Side-chain requirements of an antibody Fv directed at an AlpA family regulator

The site on this AlpA family transcriptional regulator from Pseudomonadota posed a mixed chemical problem: a binder had to cover small nonpolar patches on loops and helices while accommodating nearby charges of both signs. All structures and binding outcomes described here were computed, and none was measured in an assay.

Target sequence: MQSQPVTLIRRVELQRRVGLSKSAIYDRLDPKSTRHDPSFPRPVSLGGGRAVGFLEHEVDAYIAALVEASRAAA

Starting Fv: VH: QVKLVQSGAEVKKPGASVKVSCKASGYSLKPASFAWVRQAPGQGLEWIGEIFFKLGAANYAQKFQGRATMTADTSTSTVYMELSSLRSEDTAVYYCARYYTLEGPEDVWGQGTTVTVSS VL: DIQMTQSPSSLSASVGDRVTITCQASQDVMIYLNWYQQKPGKAPKLLIYYAKKLQSGVPSRFSGSGSGTDYTFTISSLQPEDIATYYCQQEFFSPYTFGGGTKVEIK

Predicted starting complex, target first:
């Protein structure tokens, strides 16, 4: 049985964790981009403005999947 | 060919809890999220939350925060949704669904579990 | 939470008619917009994703369009088997909210 508190990270921290520039993140998010990644973490809107955050556990899951896929391909 | 098989119908009294299971078969568990969606009689679809299976972490719609708990058992390829402090308004069909793989959105739904809350 | 306003709540049309349903999001959802068909007693069936992409096996009379906050679903020639309730859903901002649904009936 697992349940975790929700922790939000901002775009700059997301960039640091996944090693991607701002534009590369938005290429991953944009369905029209040739670099679109359907599994890339999508944001949560922070209140009524334009501020967004990302759920830390979604980012962690994404990174774990990338690492596992990379090692399986070897 | 992924299949999602849910547990059977439940009848509960107000104030009780219910735990619905959803077992995946024919399935690679990486990287998967599973959603829970409900539908009250004659009403629309309502997203409850999702669980990231390997991590066991879950997101909940605000309405269900504090009452819904989603968990995963990787050894049996099963996800669970527990709803506490049941009220008559929680009477609904509860669906599990697999939303995303690395290849995009996926349209795989369980058969639904009817939960009836009555005194 | 993102509000999804779906119109109309119901409609009645003749076989062969063009049917149009609209969905408005309270914020730009970046074309992460799905359309589902649901028949009584069944789980929803995905028809369209990313606003306009047709799911495999879905007849070409179904289509979607839109961007930003405004999305449209069209049945070009209504068939008897299209009697169902249709839902939009945004999948960009968690929680992934549904519209209120549109019940489609044949006159």

Residues are numbered sequentially along each chain. Binder positions are marked HC (heavy chain) or LC (light chain), and unmarked residues belong to the target. The starting Fv was the first lead.

1. For HC K30N/G56L with LC Y32L, the predicted verdict was strongly unfavorable, and no reliable pose emerged. The HC positions had made little contact, whereas LC Tyr32 had packed against Leu29, Pro31 and Arg42 and hydrogen-bonded to His36 and the Leu29 backbone. A leucine side chain cannot form those bonds, which plausibly contributed.

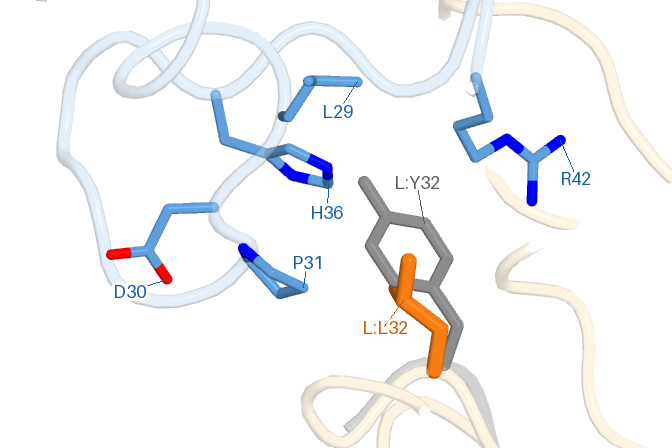
LC Y32L overlaid on the earlier pose near Leu29, Pro31, His36 and Arg42, with the old side chain gray, the new one orange and target residues blue. These views use one predicted model apiece and draw its polar contacts as dashes; the text goes by what most predictions agree on, which may be fewer bonds.

2. Against the current lead, HC A57Q with LC Y50S/E91Q/F92W likely lost heavily on binding, and its placement was uncertain. HC Ala57 had rested against His57, LC Tyr50 against Pro31 and His36, and LC Phe92 against Arg42 and Pro43. The LC Glu91 backbone had bonded to Arg42. No single mutation could be blamed.

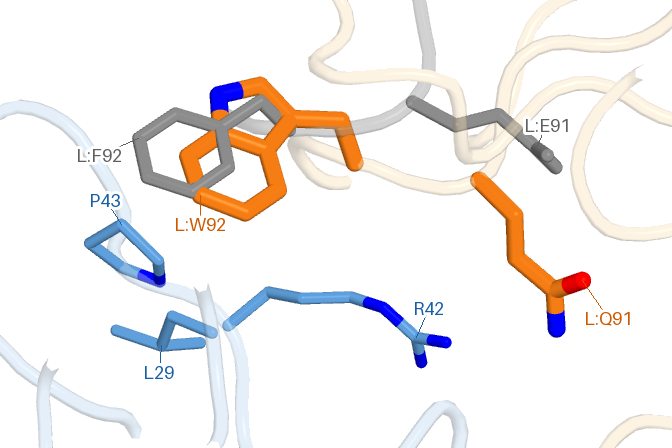
LC F92W/E91Q beside Leu29, Arg42 and Pro43.

3. The HC L102P/E103Q and LC F92L substitutions greatly reduced predicted affinity, leaving no dependable pose. Both HC residues had only grazed the target. Losing the flat ring of LC Phe92 over Arg42 and Pro43 may have mattered, as may a proline constraining CDR-H3.

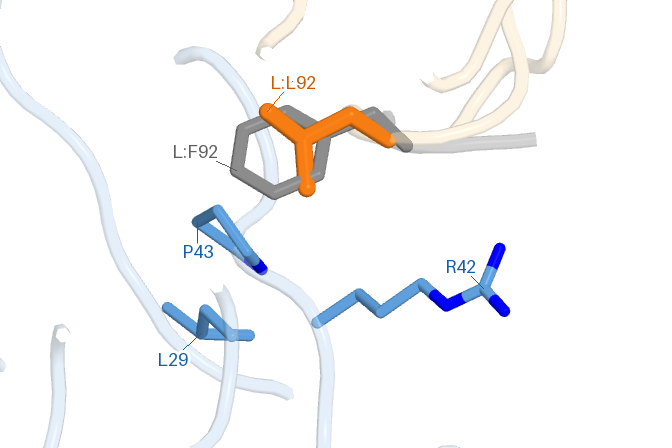
LC F92L beside Leu29, Arg42 and Pro43.

4. For HC Y100G/G104M with LC Y50D/F93Y, computed binding was sharply down and the pose unresolved. The variant removed the rings of HC Tyr100, which had engaged Pro38 and Arg42, and of LC Tyr50. It also added a hydroxyl where LC Phe93 had met a largely nonpolar patch.

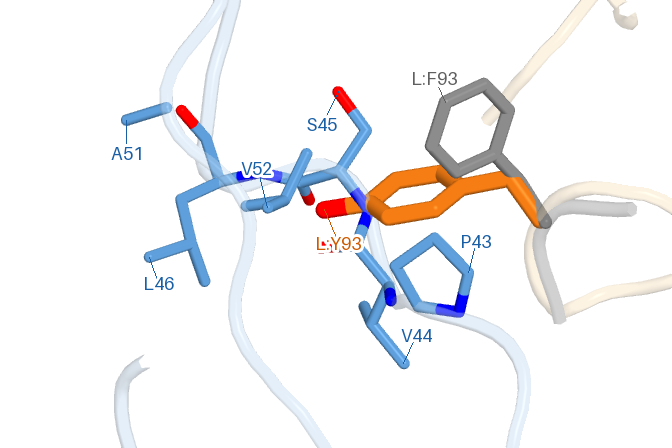
LC F93Y overlaid on the earlier pose near Pro43, Val44, Ser45 and Val52.

5. LC F93N, applied alone, yielded a much looser predicted binder that could not be placed with confidence. The phenyl ring had covered Pro43, Val44, Ser45 and Val52. A small polar amide presumably could not replace that hydrophobic burial.

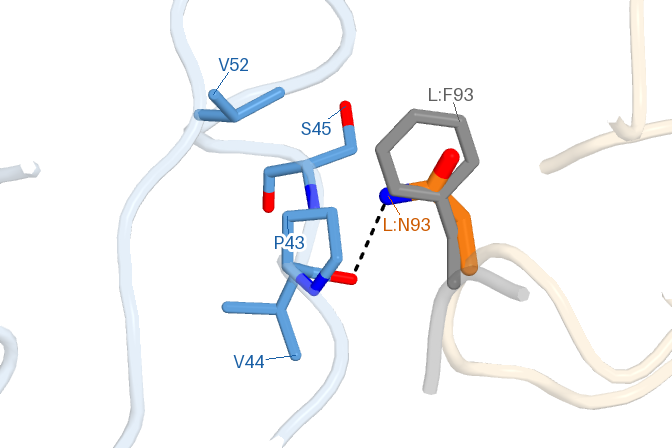
LC F93N beside Pro43, Val44, Ser45 and Val52.

6. For HC A57G/Y100D with LC E91D, the modelled verdict was unfavorable, without a trustworthy pose. HC Tyr100 had both packed against and hydrogen-bonded to Arg42. Aspartate offered a complementary charge but less reach and no ring, a possible cost that was not isolated.

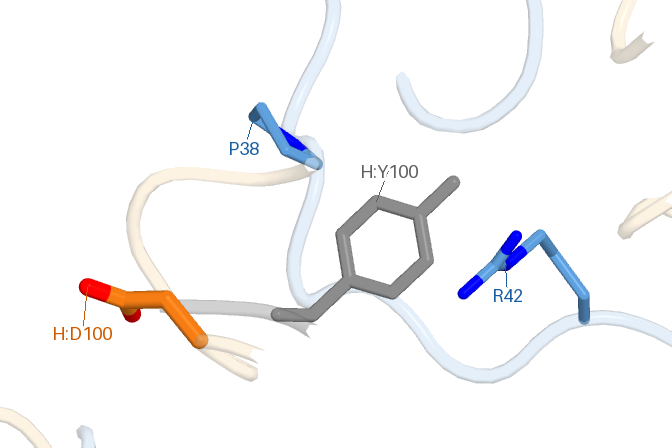
HC Y100D overlaid on the earlier pose near Pro38 and Arg42.

7. Against the current lead, HC L55F with LC E91G/Y96W likely tied on binding. HC Phe55 kept contact with Ala61 but not His57, and LC Trp96 found no steady partner. LC Gly91 retained the bond to Arg42, which used the binder's backbone. LC Phe92 gained Leu29, while HC Pro31 lost Ala65 and HC Asn59 its bond to His57.

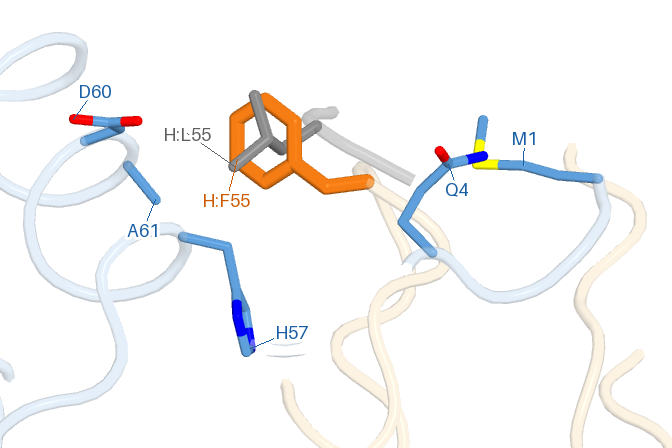
HC L55F near His57, Asp60 and Ala61.

8. The HC T101R/L102R and LC I31G/K52D substitutions enhanced predicted affinity and were carried forward. HC Arg101 packed on Pro38 and Arg42, despite the latter's like charge, and made a backbone hydrogen bond with Ser39. HC Tyr100 lost its packing on Arg42, and LC Gly31 largely released Pro31. LC Asp52 placed an acid near Lys32. The extra CDR-H3 contact and better charge match may each have helped.

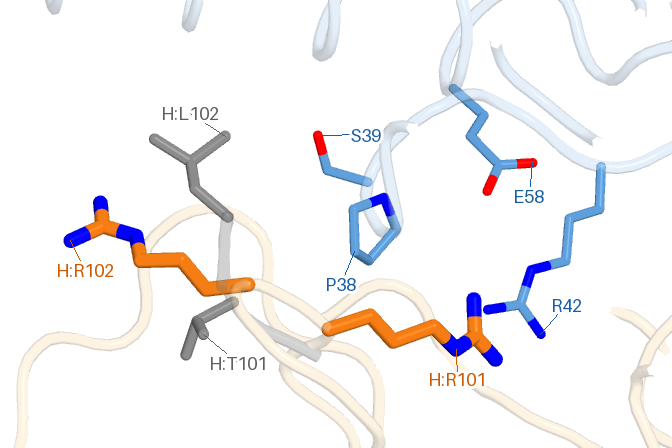
HC T101R/L102R near Pro38, Ser39, Arg42 and Glu58.

9. For HC F52L/A57G/E103N, computed binding was up, and the variant became the lead. HC Leu52 kept contact with His57 but not Glu58, HC Gly57 and HC Leu55 drew away from His57, and HC Asn103 remained peripheral. These thinner contacts did not explain the gain.

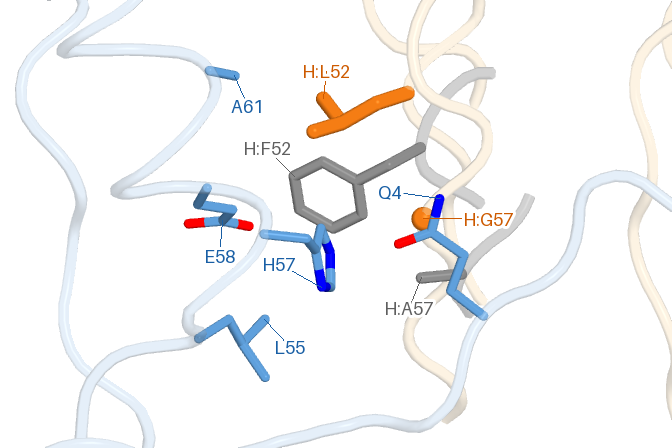
HC F52L/A57G near Leu55, His57, Glu58 and Ala61.

10. LC E91D yielded a predicted binder equivalent to the current lead and was not adopted. LC Glu91 by now formed a salt bridge with Arg42 as well as its backbone hydrogen bond. Aspartate preserved both, suggesting that either length of acid fitted.

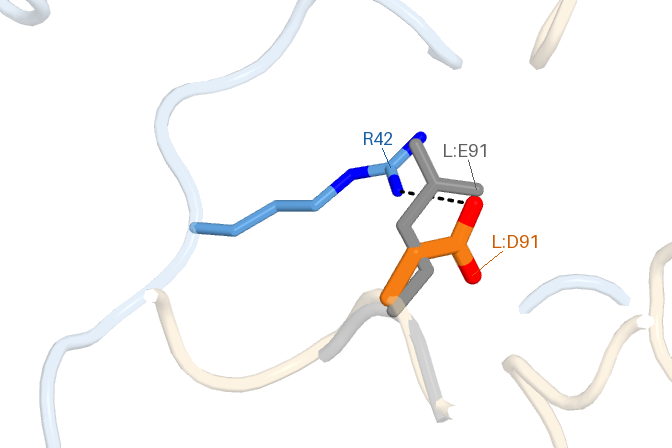
LC E91D beside Arg42.

11. For HC L55W with LC Y50L/F92L/S94H, the predicted verdict was strongly unfavorable. HC Trp55 spread over Ala61, Ala64 and Ala65, and LC His94 hydrogen-bonded to Glu58. However, the pose shifted, LC Leu50 lost His36, LC Leu92 lost Leu29, and HC Leu52 left His57. The new contacts apparently did not offset these losses.

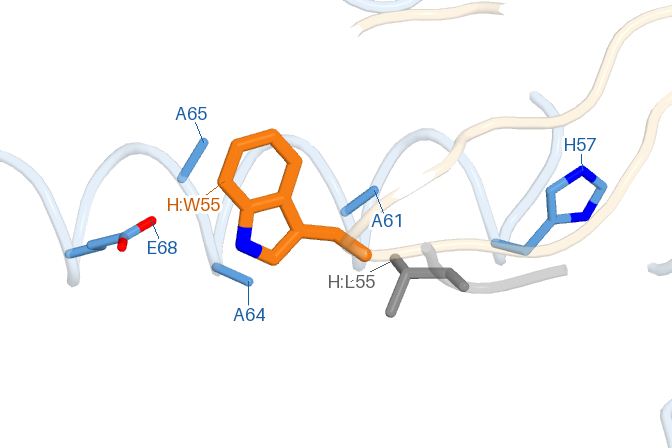
HC L55W near Ala61, Ala64, Ala65 and Glu68.

12. Against the current lead, HC R102E/N103P with LC Y32F likely lost badly on binding, with no credible pose. Phenylalanine kept the LC Tyr32 ring but lacked the hydroxyl available for hydrogen bonding. That was a plausible cause, although the charge reversal and proline at the edge of the interface, near Pro38, confounded it.

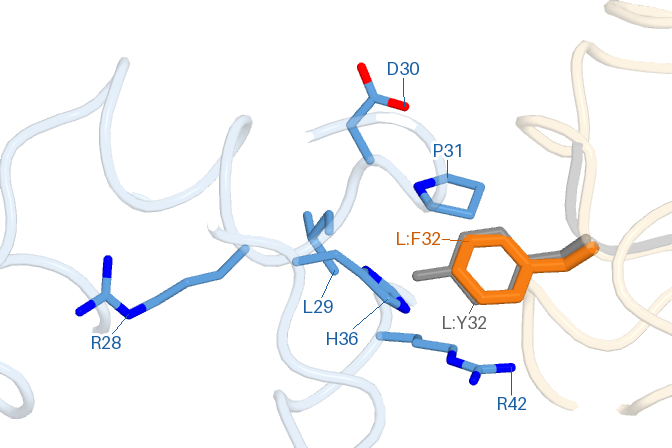
LC Y32F near Leu29, Pro31, His36 and Arg42.

13. The LC Y32E substitution alone greatly reduced modelled affinity and left the placement undetermined. Glutamate might have paired with Arg42, but it has no aromatic face for Leu29 and Pro31 and cannot ordinarily donate a hydrogen bond. Charge seemed a poor substitute for tyrosine's combination of packing and bonding.

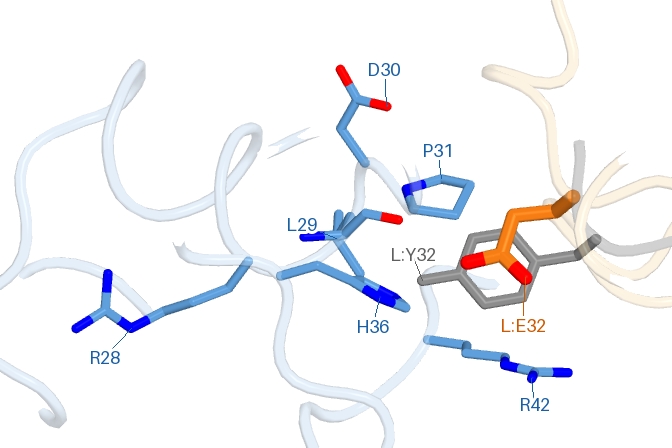
LC Y32E near Leu29, Pro31, His36 and Arg42.

14. For HC N59V/R101L with LC Y32Q, predicted binding was far down, and no convincing pose was found. HC Asn59 had rested on Leu55, and HC Arg101 had come to form a salt bridge with Glu58, which leucine cannot make. Glutamine could offer hydrogen bonds at LC position 32 but no ring. Any of these changes may have contributed.

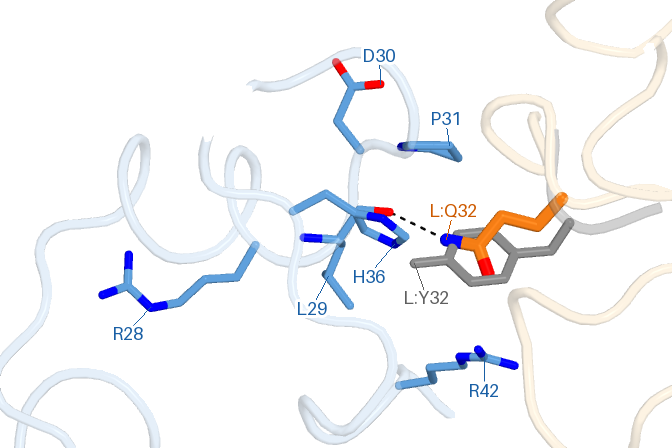
LC Y32Q near Leu29, Pro31, His36 and Arg42.

15. HC L55F, applied alone to the current lead, yielded a tighter predicted binder and was retained. The ring extended contact from Ala61 to Ala64, probably because these small side chains leave a flat, nonpolar helical surface. LC Lys53 also came near the like-charged Lys32. In variant 7, the accompanying mutations or different background may have masked the benefit.

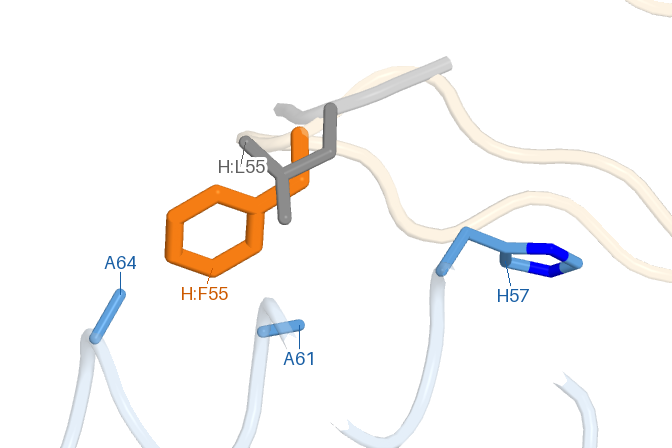
HC L55F beside His57, Ala61 and Ala64.

16. For LC S94V, the computed verdict was unfavorable. Serine had only brushed Pro43 and Val44, whereas valine made a backbone hydrogen bond with Pro43, and HC Asn59 gained bonds to His57 and Glu58. The contacts therefore did not account for the decline.

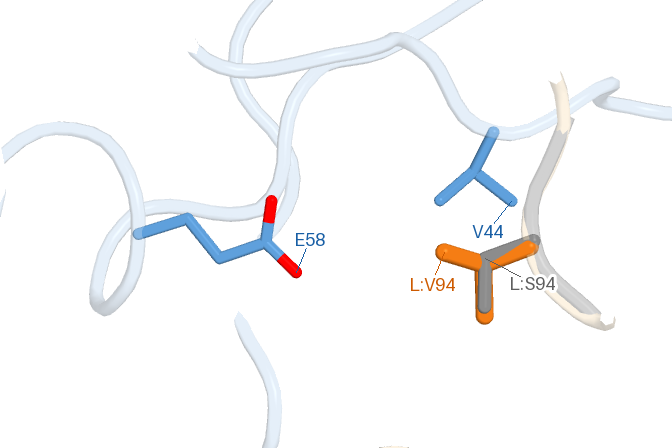
LC S94V near Val44 and Glu58.

17. Against the current lead, HC S33N with LC E91D/S94V likely lost on binding. HC Asn33 made no steady contact, LC Asp91 kept its interactions with Arg42, and the bonds gained in variant 16 recurred, although HC Leu52 left His57. Since LC E91D had been neutral earlier, the valine was the likeliest liability.

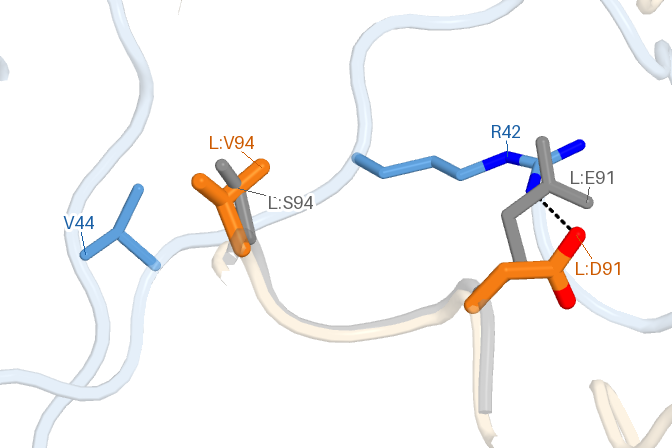
LC E91D/S94V near Arg42 and Val44.

18. The HC L52I and LC Y32F/D52A/F92Y substitutions greatly reduced predicted affinity and gave no reliable pose. They removed the LC Tyr32 hydroxyl and the salt bridge that LC Asp52 now made with Lys32. They also altered the side chains packing on His57, Glu58, Leu29 and Pro43, so the causes could not be separated.

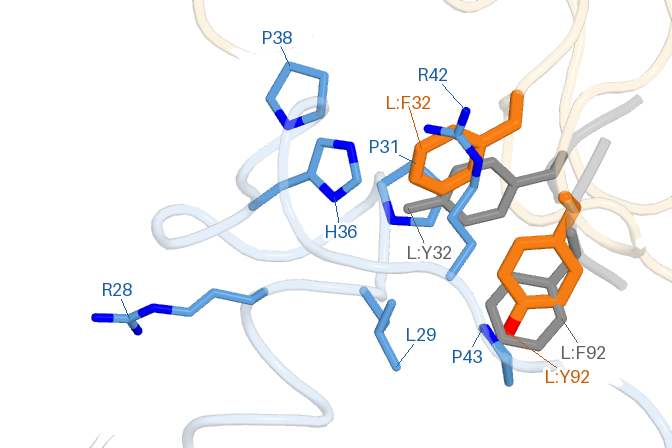
LC Y32F/F92Y near Leu29, Pro31, His36, Arg42 and Pro43.

The best design overall was variant 15, carrying HC F52L/L55F/A57G/T101R/L102R/E103N and LC I31G/K52D. It was predicted to bind far better than the starting Fv, with moderate confidence in the modelled interface.

Final Fv: VH: QVKLVQSGAEVKKPGASVKVSCKASGYSLKPASFAWVRQAPGQGLEWIGEILFKFGGANYAQKFQGRATMTADTSTSTVYMELSSLRSEDTAVYYCARYYRRNGPEDVWGQGTTVTVSS VL: DIQMTQSPSSLSASVGDRVTITCQASQDVMGYLNWYQQKPGKAPKLLIYYADKLQSGVPSRFSGSGSGTDYTFTISSLQPEDIATYYCQQEFFSPYTFGGGTKVEIK

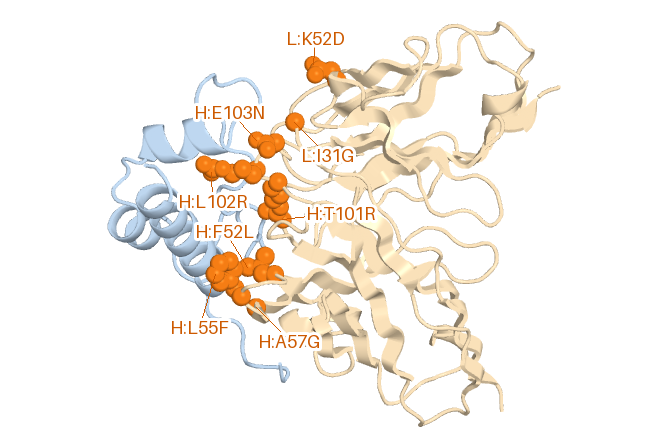
The final complex, with the target pale blue, the binder pale orange and side chains that differ from the start as orange spheres.

Overall, the predictions favored aromatic side chains over the target's nonpolar patches. Single mutations supported LC Tyr32 among Leu29, Pro31, His36 and Arg42, LC Phe93 over the surface formed by Pro43 to Ser45 and Val52, and HC Phe55 on Ala61 and Ala64. Support for LC Tyr50 and LC Phe92 came only from combined mutations.

Around these rings, the favored design paired LC Asp52 with Lys32, HC Lys54 with Glu68, and LC Glu91 with Arg42, where aspartate served equally well. It also placed HC Arg101 and HC Arg102 at Ser39, although the individual value of these polar contacts was not established. The predictions argued against replacing LC Tyr32, putting a small polar residue at LC position 93 or valine at LC position 94, and assuming that added hydrogen bonds meant tighter binding.